Substitutions in a minibinder against a nucleoside 2-deoxyribosyltransferase-like protein

The target was a nucleoside 2-deoxyribosyltransferase like domain-containing protein from Hypocreomycetidae.

Target sequence: MAQARNQVIYAPSHETPRGVKSVFLAGTTGKVDTSDWRETLSSSLSDVPVTIYNPYRADWDSSWREDIEFAPYREQVEWELDKQDKADIVVVYFHPATQAPVSLLEFGIWARIPGKAIVVCPEGYWKRGNVQIVCKKFGVEMVDSVYGLTEAIVRRLPSGL

Starting binder sequence: LSRDFYYLAAPMRYHYHLLKKSLDFEVSNDDFFDIAKLFYAIVQKRVEEQGVSFDTYRKENFQTPAFLKEFFAFLKRESLEMKRARQ

This is the structural model for those sequences.
Amino acid sequence: MAQARNQVIYAPSHETPRGVKSVFLAGTTGKVDTSDWRETLSSSLSDVPVTIYNPYRADWDSSWREDIEFAPYREQVEWELDKQDKADIVVVYFHPATQAPVSLLEFGIWARIPGKAIVVCPEGYWKRGNVQIVCKKFGVEMVDSVYGLTEAIVRRLPSGL
Amino acid sequence: LSRDFYYLAAPMRYHYHLLKKSLDFEVSNDDFFDIAKLFYAIVQKRVEEQGVSFDTYRKENFQTPAFLKEFFAFLKRESLEMKRARQ
């Protein structure tokens, strides 16, 4: 049964999604940002009956090896790919202070599925031109802000809720 | 609730989130939702009286300073009424 309000599922939870649509928050954050774009988006969608998959973990250990044989890392990546695959929408936010190589990989996976990805790629992101060209080629929606993300997500809700 | 409600509620939440540290009042998540529904009813009536589509009205108005000022005044007034009613 769909919720009347949003649902935020943080990694590594496998809680059943209850929203009428689901959205995965891929991408990067800047360490000097005054606010976290994932928190801003989730707050903006508080009244919207969507499930939000947030890959943030308070218990993430920055010393973890990024190696397929290291279980905590592998399990996080597997969770992220599983939820991206299941989500109706994958948001990919390219923070201009980051190189975001994994985000570029994830973008490549989802750009080929019509309607799946929504991209934020602000001025200054080092591969912005390539991202723009891919979005244009494959019809991926690009927005310029969290405000634009909220509108894009609402647009994808069923019209007769 | 309809998609049109969410086209109102989401951007108003966005602005509230960005401005809340500078506001002289605070609104719980539940109260915000209830107040947004009340305001949506006002907007629906306004759209009907003007004879325009909701989508047209939304695109022309929801980001204007006048509309935002109106919403935040309404939000403040209704939140204070709800708090008074609970005392």
């Amino acid at each position: 049964m769909a919720q009347a309000r949003n649902q935020v599922i943080y990694a590594p939870s496998h809680e059943t999604p209850r929203g009428v649509k689901s959205v995965f928050l891929a991408g990067t954050t800047g360490k000097v940002d005054t606010s976290d774009w994932r928190e801003t988006l989730s707050s903006s969608l508080s009244d919207v009956p969507v499930t939000i998959y947030n890959p943030y973990r308070a218990d993430w250990d920055s010393s973890w090896r990024e190696d397929i044989e290291f279980a905590p890392y592998r399990e996080q990546v597997e969770w992220e790919l599983d939820k991206q695959d299941k989500a109706d929408i994958v948001v990919v936010y390219f923070h201009p202070a980051t190189q975001a190589p994994v985000s570029l990989l994830e973008f490549g996976i989802w750009a080929r599925i019509p309607g799946k990805a929504i991209v934020v790629c602000p001025e200054g992101y080092w591969k912005r031109g390539n991202v723009q060209i891919v979005c244009k080629k494959f019809g991926v929606e690009m927005v310029d802000s969290v405000y634009g993300l909220t509108e894009a997500i609402v647009r994808r809700l069923p019209s007769g809720l | 609730l309809s998609r049109d409600f969410y086209y109102l509620a989401a951007p108003m939440r966005y602005h509230y989130h960005l401005l809340k540290k500078s506001l002289d009042f605070e609104v719980s998540n539940d109260d915000f939702f209830d107040i947004a529904k009340l305001f949506y009813a006002i907007v629906q009536k306004r759209v009907e009286e003007q004879g325009v589509s909701f989508d047209t009205y939304r695109k022309e108005n929801f980001q204007t300073p006048a509309f935002l000022k109106e919403f935040f005044a309404f939000l403040k007034r209704e939140s204070l009424e709800m708090k008074r009613a609970r005392q």

All structures and outcomes described here are computer predictions, and none has been confirmed by experiment.

The starting binder served as the initial template, the best design so far against which a mutant was compared. The first mutant carried R13→L in helix 1, where the arginine lay against target S44, S46 and D47 and formed a salt bridge with D47. The modelled interaction became far weaker, and the template was kept. The mutant could not be placed on the target with confidence. Leucine can neither pair with a carboxylate nor hydrogen bond to serine, so it probably left this polar patch without a partner.

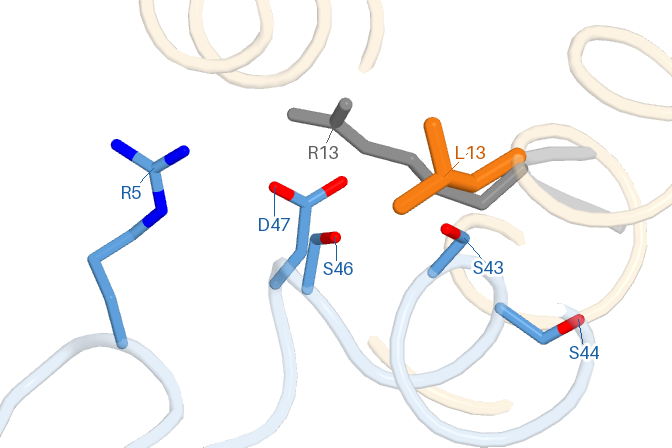
R13→L laid onto the template's pose near target R5, S43, S44, S46 and D47, with the old side chain in gray, the new one in orange and target residues in blue. Here and below, any dashes link polar atoms that lie close in one sampled model; the description keeps to bonds found in a majority of the models.

The substitution L18→E changed a helix 1 leucine that only grazed target T40. It strengthened the modelled interaction, and this mutant became the template. The glutamate made light contact with target S35 and T40, while binder H15 now rested against target Y147. A charged side chain may suit this polar edge better than leucine, although its own contacts were too faint to explain the gain.

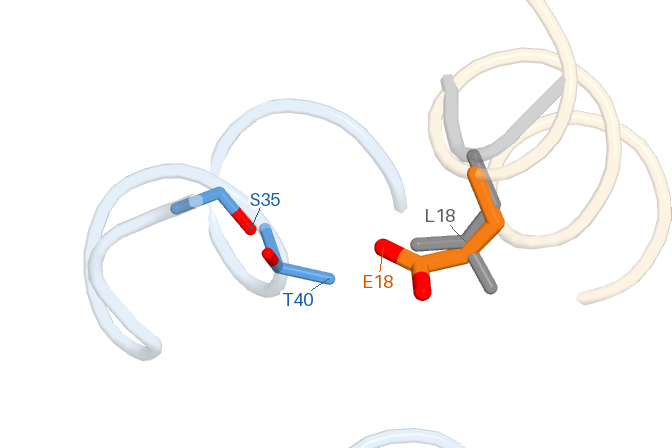
L18→E beside target S35 and T40.

Two substitutions came together in the next mutant, L1→M and Y7→L. At the binder's N terminus, L1 had brushed target L161, and in helix 1, Y7 had packed against target V154 and R155. The modelled interaction grew stronger, and both were carried forward. M1 still only brushed L161, and L7 kept V154 but not R155. Binder Y6 lost its contact with target V154, and binder A9 lost target D47. These losses offer no clear reason for the improvement, and neither substitution can be credited alone.

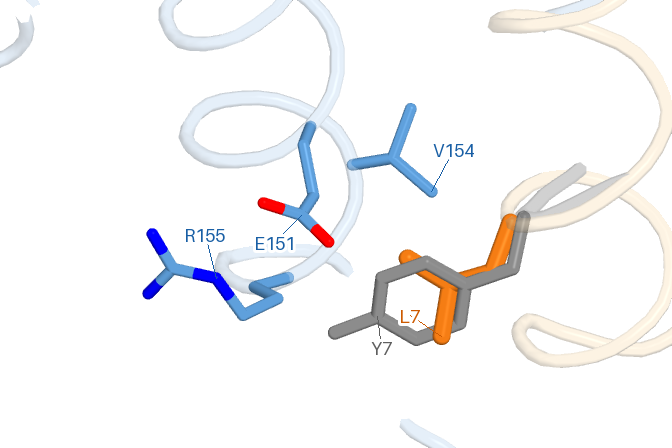
Y7→L with target E151, V154 and R155.

With L7→V, the leucine lying on target V154 was shortened by one carbon. The modelled interaction stayed about the same, so L7 was retained. Valine also reached V154, which binder Y6 regained and binder R3 lost, and binder Y14 picked up target S44. Binder R58 came close to the like-charged target R155. Either aliphatic side chain seemed able to cover V154.

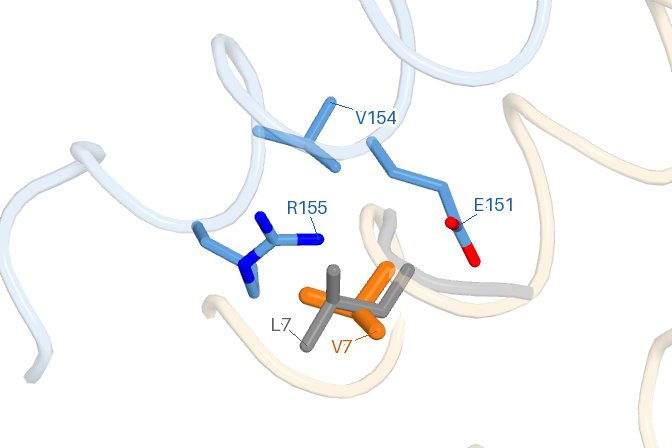
L7→V with target E151, V154 and R155.

In helix 4, L80→E replaced a residue that had no persistent contact with the target. There was no appreciable change in the modelled interaction, and the template stood. The glutamate made no lasting contact either, as expected for a position away from the interface.

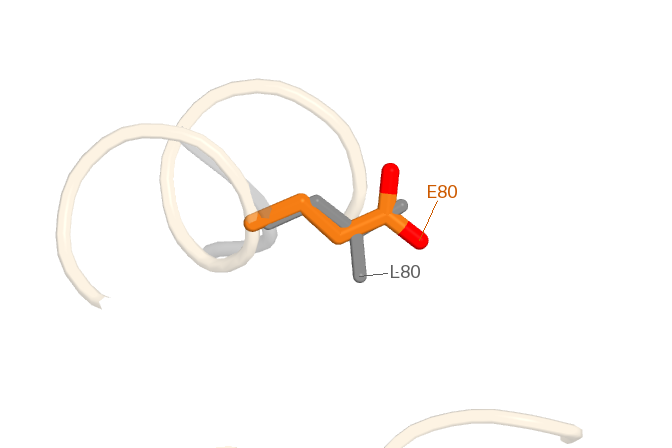
L80→E, with no target residue near enough to be drawn.

Near the binder's N terminus, S2→N altered a serine that lightly touched target S159. The modelled interaction held steady, and the substitution was not adopted. Asparagine skimmed target S159 and L161, and a backbone hydrogen bond appeared between binder R3 and S159. Exchanging one small polar residue for another apparently mattered little at this margin.

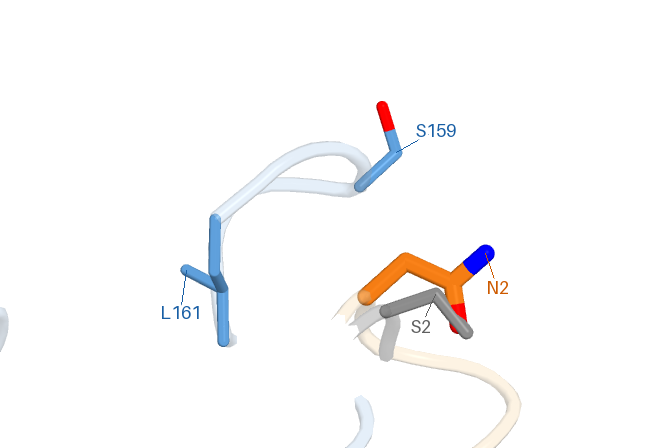
S2→N beside target S159 and L161.

Another mutant combined R3→Y in helix 1 with N29→D in helix 2. R3 had packed against target V154, R155, L157 and S159 and hydrogen bonded to the backbone of R155 and L157. N29 had only fleeting contacts with target A2, A4, R5 and D47. The pair made the modelled interaction much weaker and was discarded. Y3 merely grazed target V154, S159 and L161, D29 grazed only target R5, and binder A9 regained target D47. Arginine can donate several hydrogen bonds to the carbonyls exposed at the end of a helix, and losing these was a plausible cause, though N29→D may have contributed.

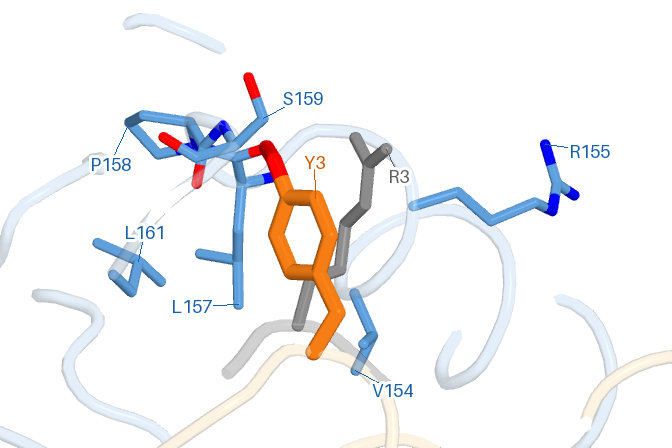
R3→Y with target V154, R155, L157, P158, S159 and L161.

The substitution Y6→F removed the hydroxyl from a helix 1 tyrosine that sat against target D47, V48, P49 and L161. The modelled interaction was essentially unchanged, and Y6 stayed in the template. Phenylalanine kept all of those contacts, and binder R3 gained a backbone hydrogen bond with target S159. This suggested that the ring did the packing and the hydroxyl was dispensable.

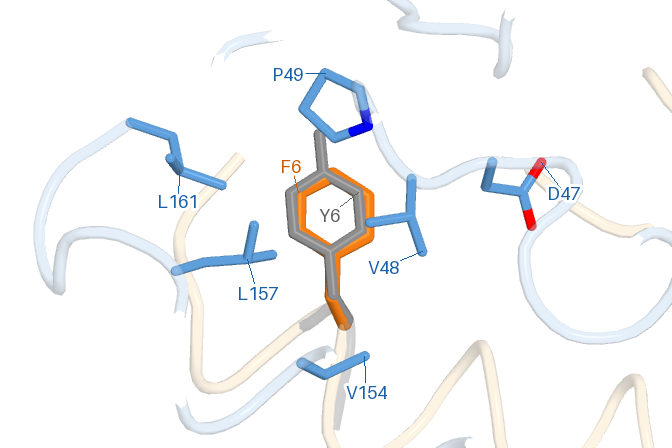
Y6→F among target D47, V48, P49, V154, L157 and L161.

In helix 3, R58→L replaced an arginine that formed a salt bridge with target E151. A weaker modelled interaction resulted, and R58 was kept. Leucine had no stable contact with the target. Being shorter and uncharged, it presumably could not stand in for the ion pair, which appeared useful even though it lay outside helix 1.

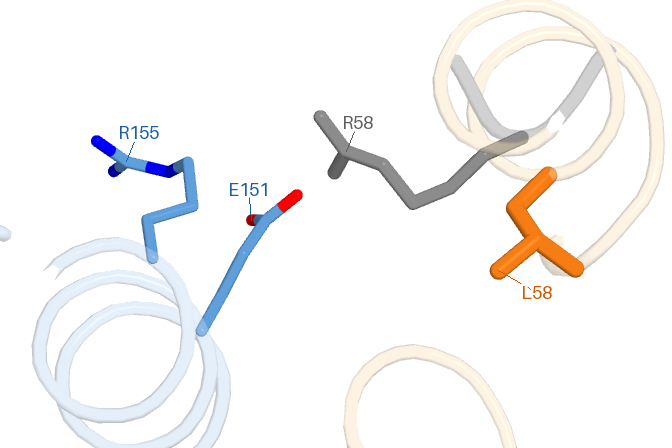
R58→L near target E151 and R155.

Position 6 was changed again with Y6→N, exchanging the ring that lay on target D47, V48, P49 and L161 for a small amide. The modelled interaction weakened sharply, and the template remained. No reliable binding arrangement emerged for this mutant. Since phenylalanine had been tolerated, the likely problem was the loss of a large nonpolar surface against this mostly hydrophobic patch.

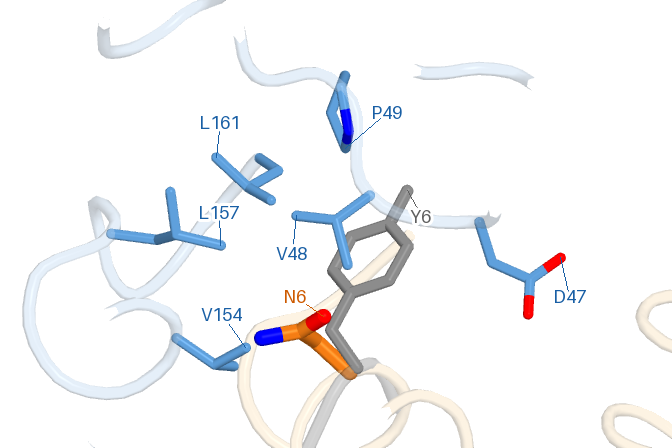
Y6→N laid onto the template's pose, with target D47, V48, P49, V154, L157 and L161.

With P11→F, a helix 1 proline resting on target Y147 gave way to an aromatic ring. The modelled interaction came out about level, and the mutant was set aside. F11 still packed on Y147, and binder L7 gained target E151, but binder Y14 lost target V146 and binder H15 lost Y147. The bulky ring may have disturbed its neighbours enough to cancel any benefit.

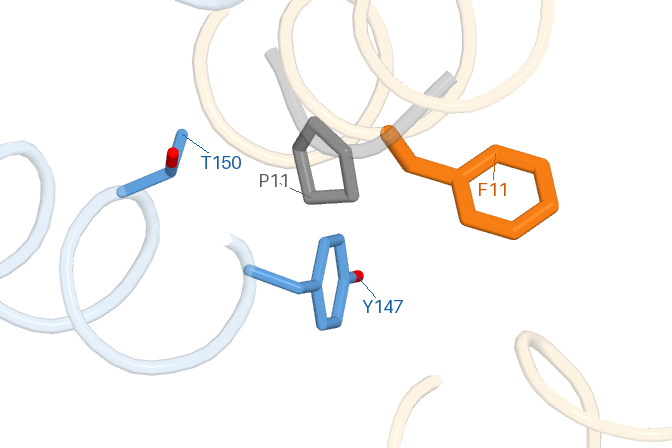
P11→F with target Y147 and T150.

The mutant R3→W changed only the arginine that packed along target V154, R155, L157 and S159 and bonded to the backbone there. Its modelled interaction was far weaker, so it was dropped. No confident placement on the target was found. Tryptophan is rigid, uncharged and has just one side-chain donor, and probably could not reproduce arginine's hydrogen bonds. This supported the idea that position 3 had also mattered in the earlier R3→Y double mutant.

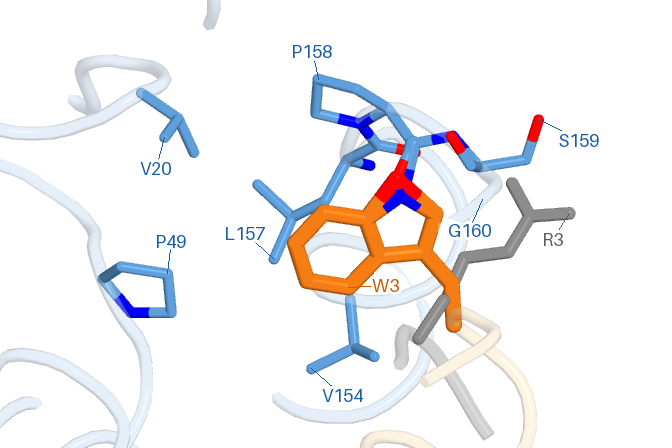
R3→W with target V20, P49, V154, L157, P158, S159 and G160.

The proline on target Y147 was replaced again in P11→L. The modelled interaction became stronger, and the mutant took over as the template. L11 packed against target Y147, T150 and E151. Binder L7 now reached target E151 and R155, and binder M1 formed a backbone hydrogen bond with target L161. Removing proline can favor a regular helix, but phenylalanine had done that too without a gain, so the better fit of leucine along the target helix was the likelier reason.

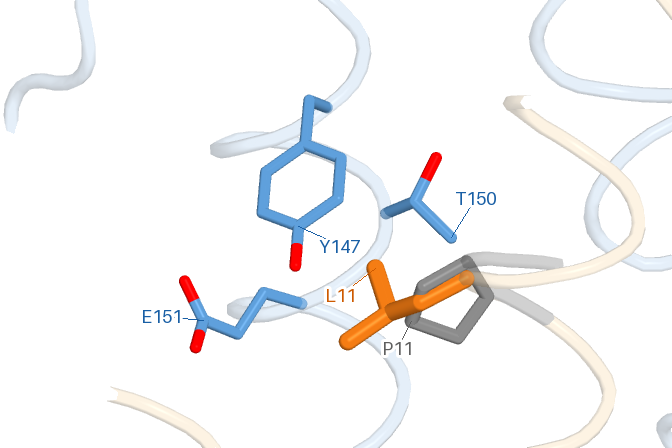
P11→L with target Y147, T150 and E151.

The substitutions L38→E in helix 2 and L80→E in helix 4 were made together, both at leucines with no sustained target contact. They left the modelled interaction much as it was and were not carried forward. Neither glutamate engaged the target, although binder D30 picked up a contact with target Q3. The added negative charges were probably too far from the interface to matter.

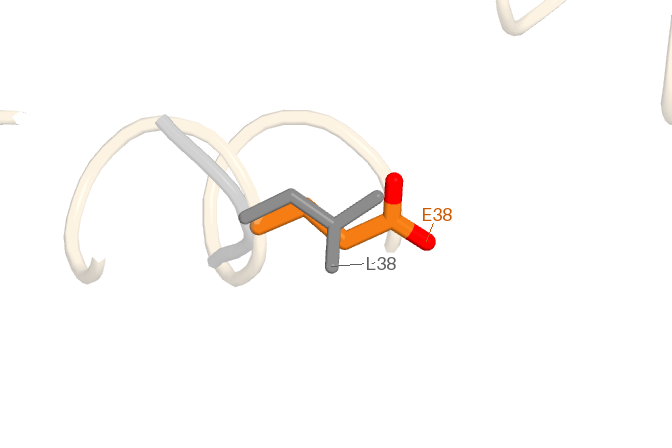
L38→E, with no target residue within drawing range.

In helix 1, Y14→L was paired with E18→D. Y14 had packed against target T40, V146 and Y147, while E18 had lightly touched target S35 and T40. The modelled interaction got weaker, and the template was retained. L14 kept V146 and Y147 but traded T40 for S44, and D18 had no lasting contact. Binder H17 lost its hydrogen bond to target S43, binder L7 lost target R155, and binder R58 no longer packed against target E151. The shorter side chains may have let the helix shift, but their separate effects could not be told apart.

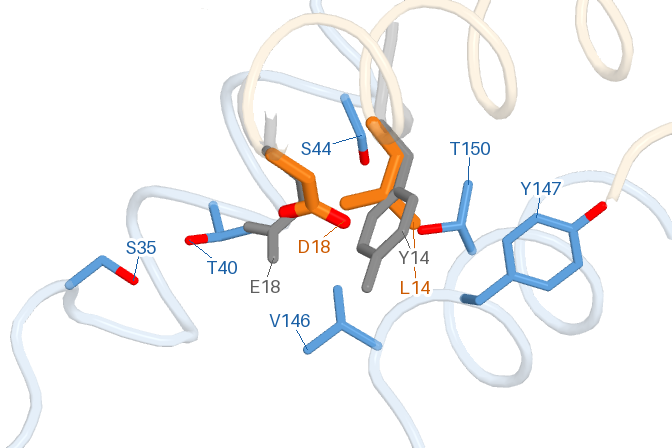
Y14→L and E18→D with target S35, T40, S44, V146, Y147 and T150.

The best design was the P11→L mutant, which also carried L1→M, Y7→L and L18→E. Its modelled interaction was far stronger than that of the starting binder, and its interface was predicted with confidence.

Final binder sequence: MSRDFYLLAALMRYHYHELKKSLDFEVSNDDFFDIAKLFYAIVQKRVEEQGVSFDTYRKENFQTPAFLKEFFAFLKRESLEMKRARQ

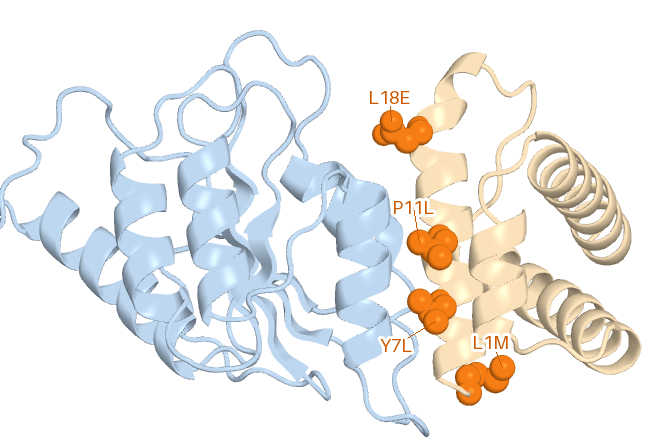
The final complex, with the target in pale blue, the binder in pale orange and the side chains that differ from the start as orange spheres.

Overall, the predictions favored an interface carried by binder helix 1 and supported by three arginines: R3 at the backbone of target R155 and L157, R13 at target D47 and, from helix 3, R58 at target E151. They favored an aromatic ring at binder position 6, either tyrosine or phenylalanine, against target V48, P49 and L161. Leucine was preferred at position 11 against target Y147, T150 and E151, while leucine or valine served at position 7 over target V154. Glutamate did better than leucine at position 18, and keeping it together with Y14 was favored over shortening both. The changes to avoid, according to the predictions, were an aromatic residue at position 3, leucine at 13 or 58, and a small polar residue such as asparagine at 6.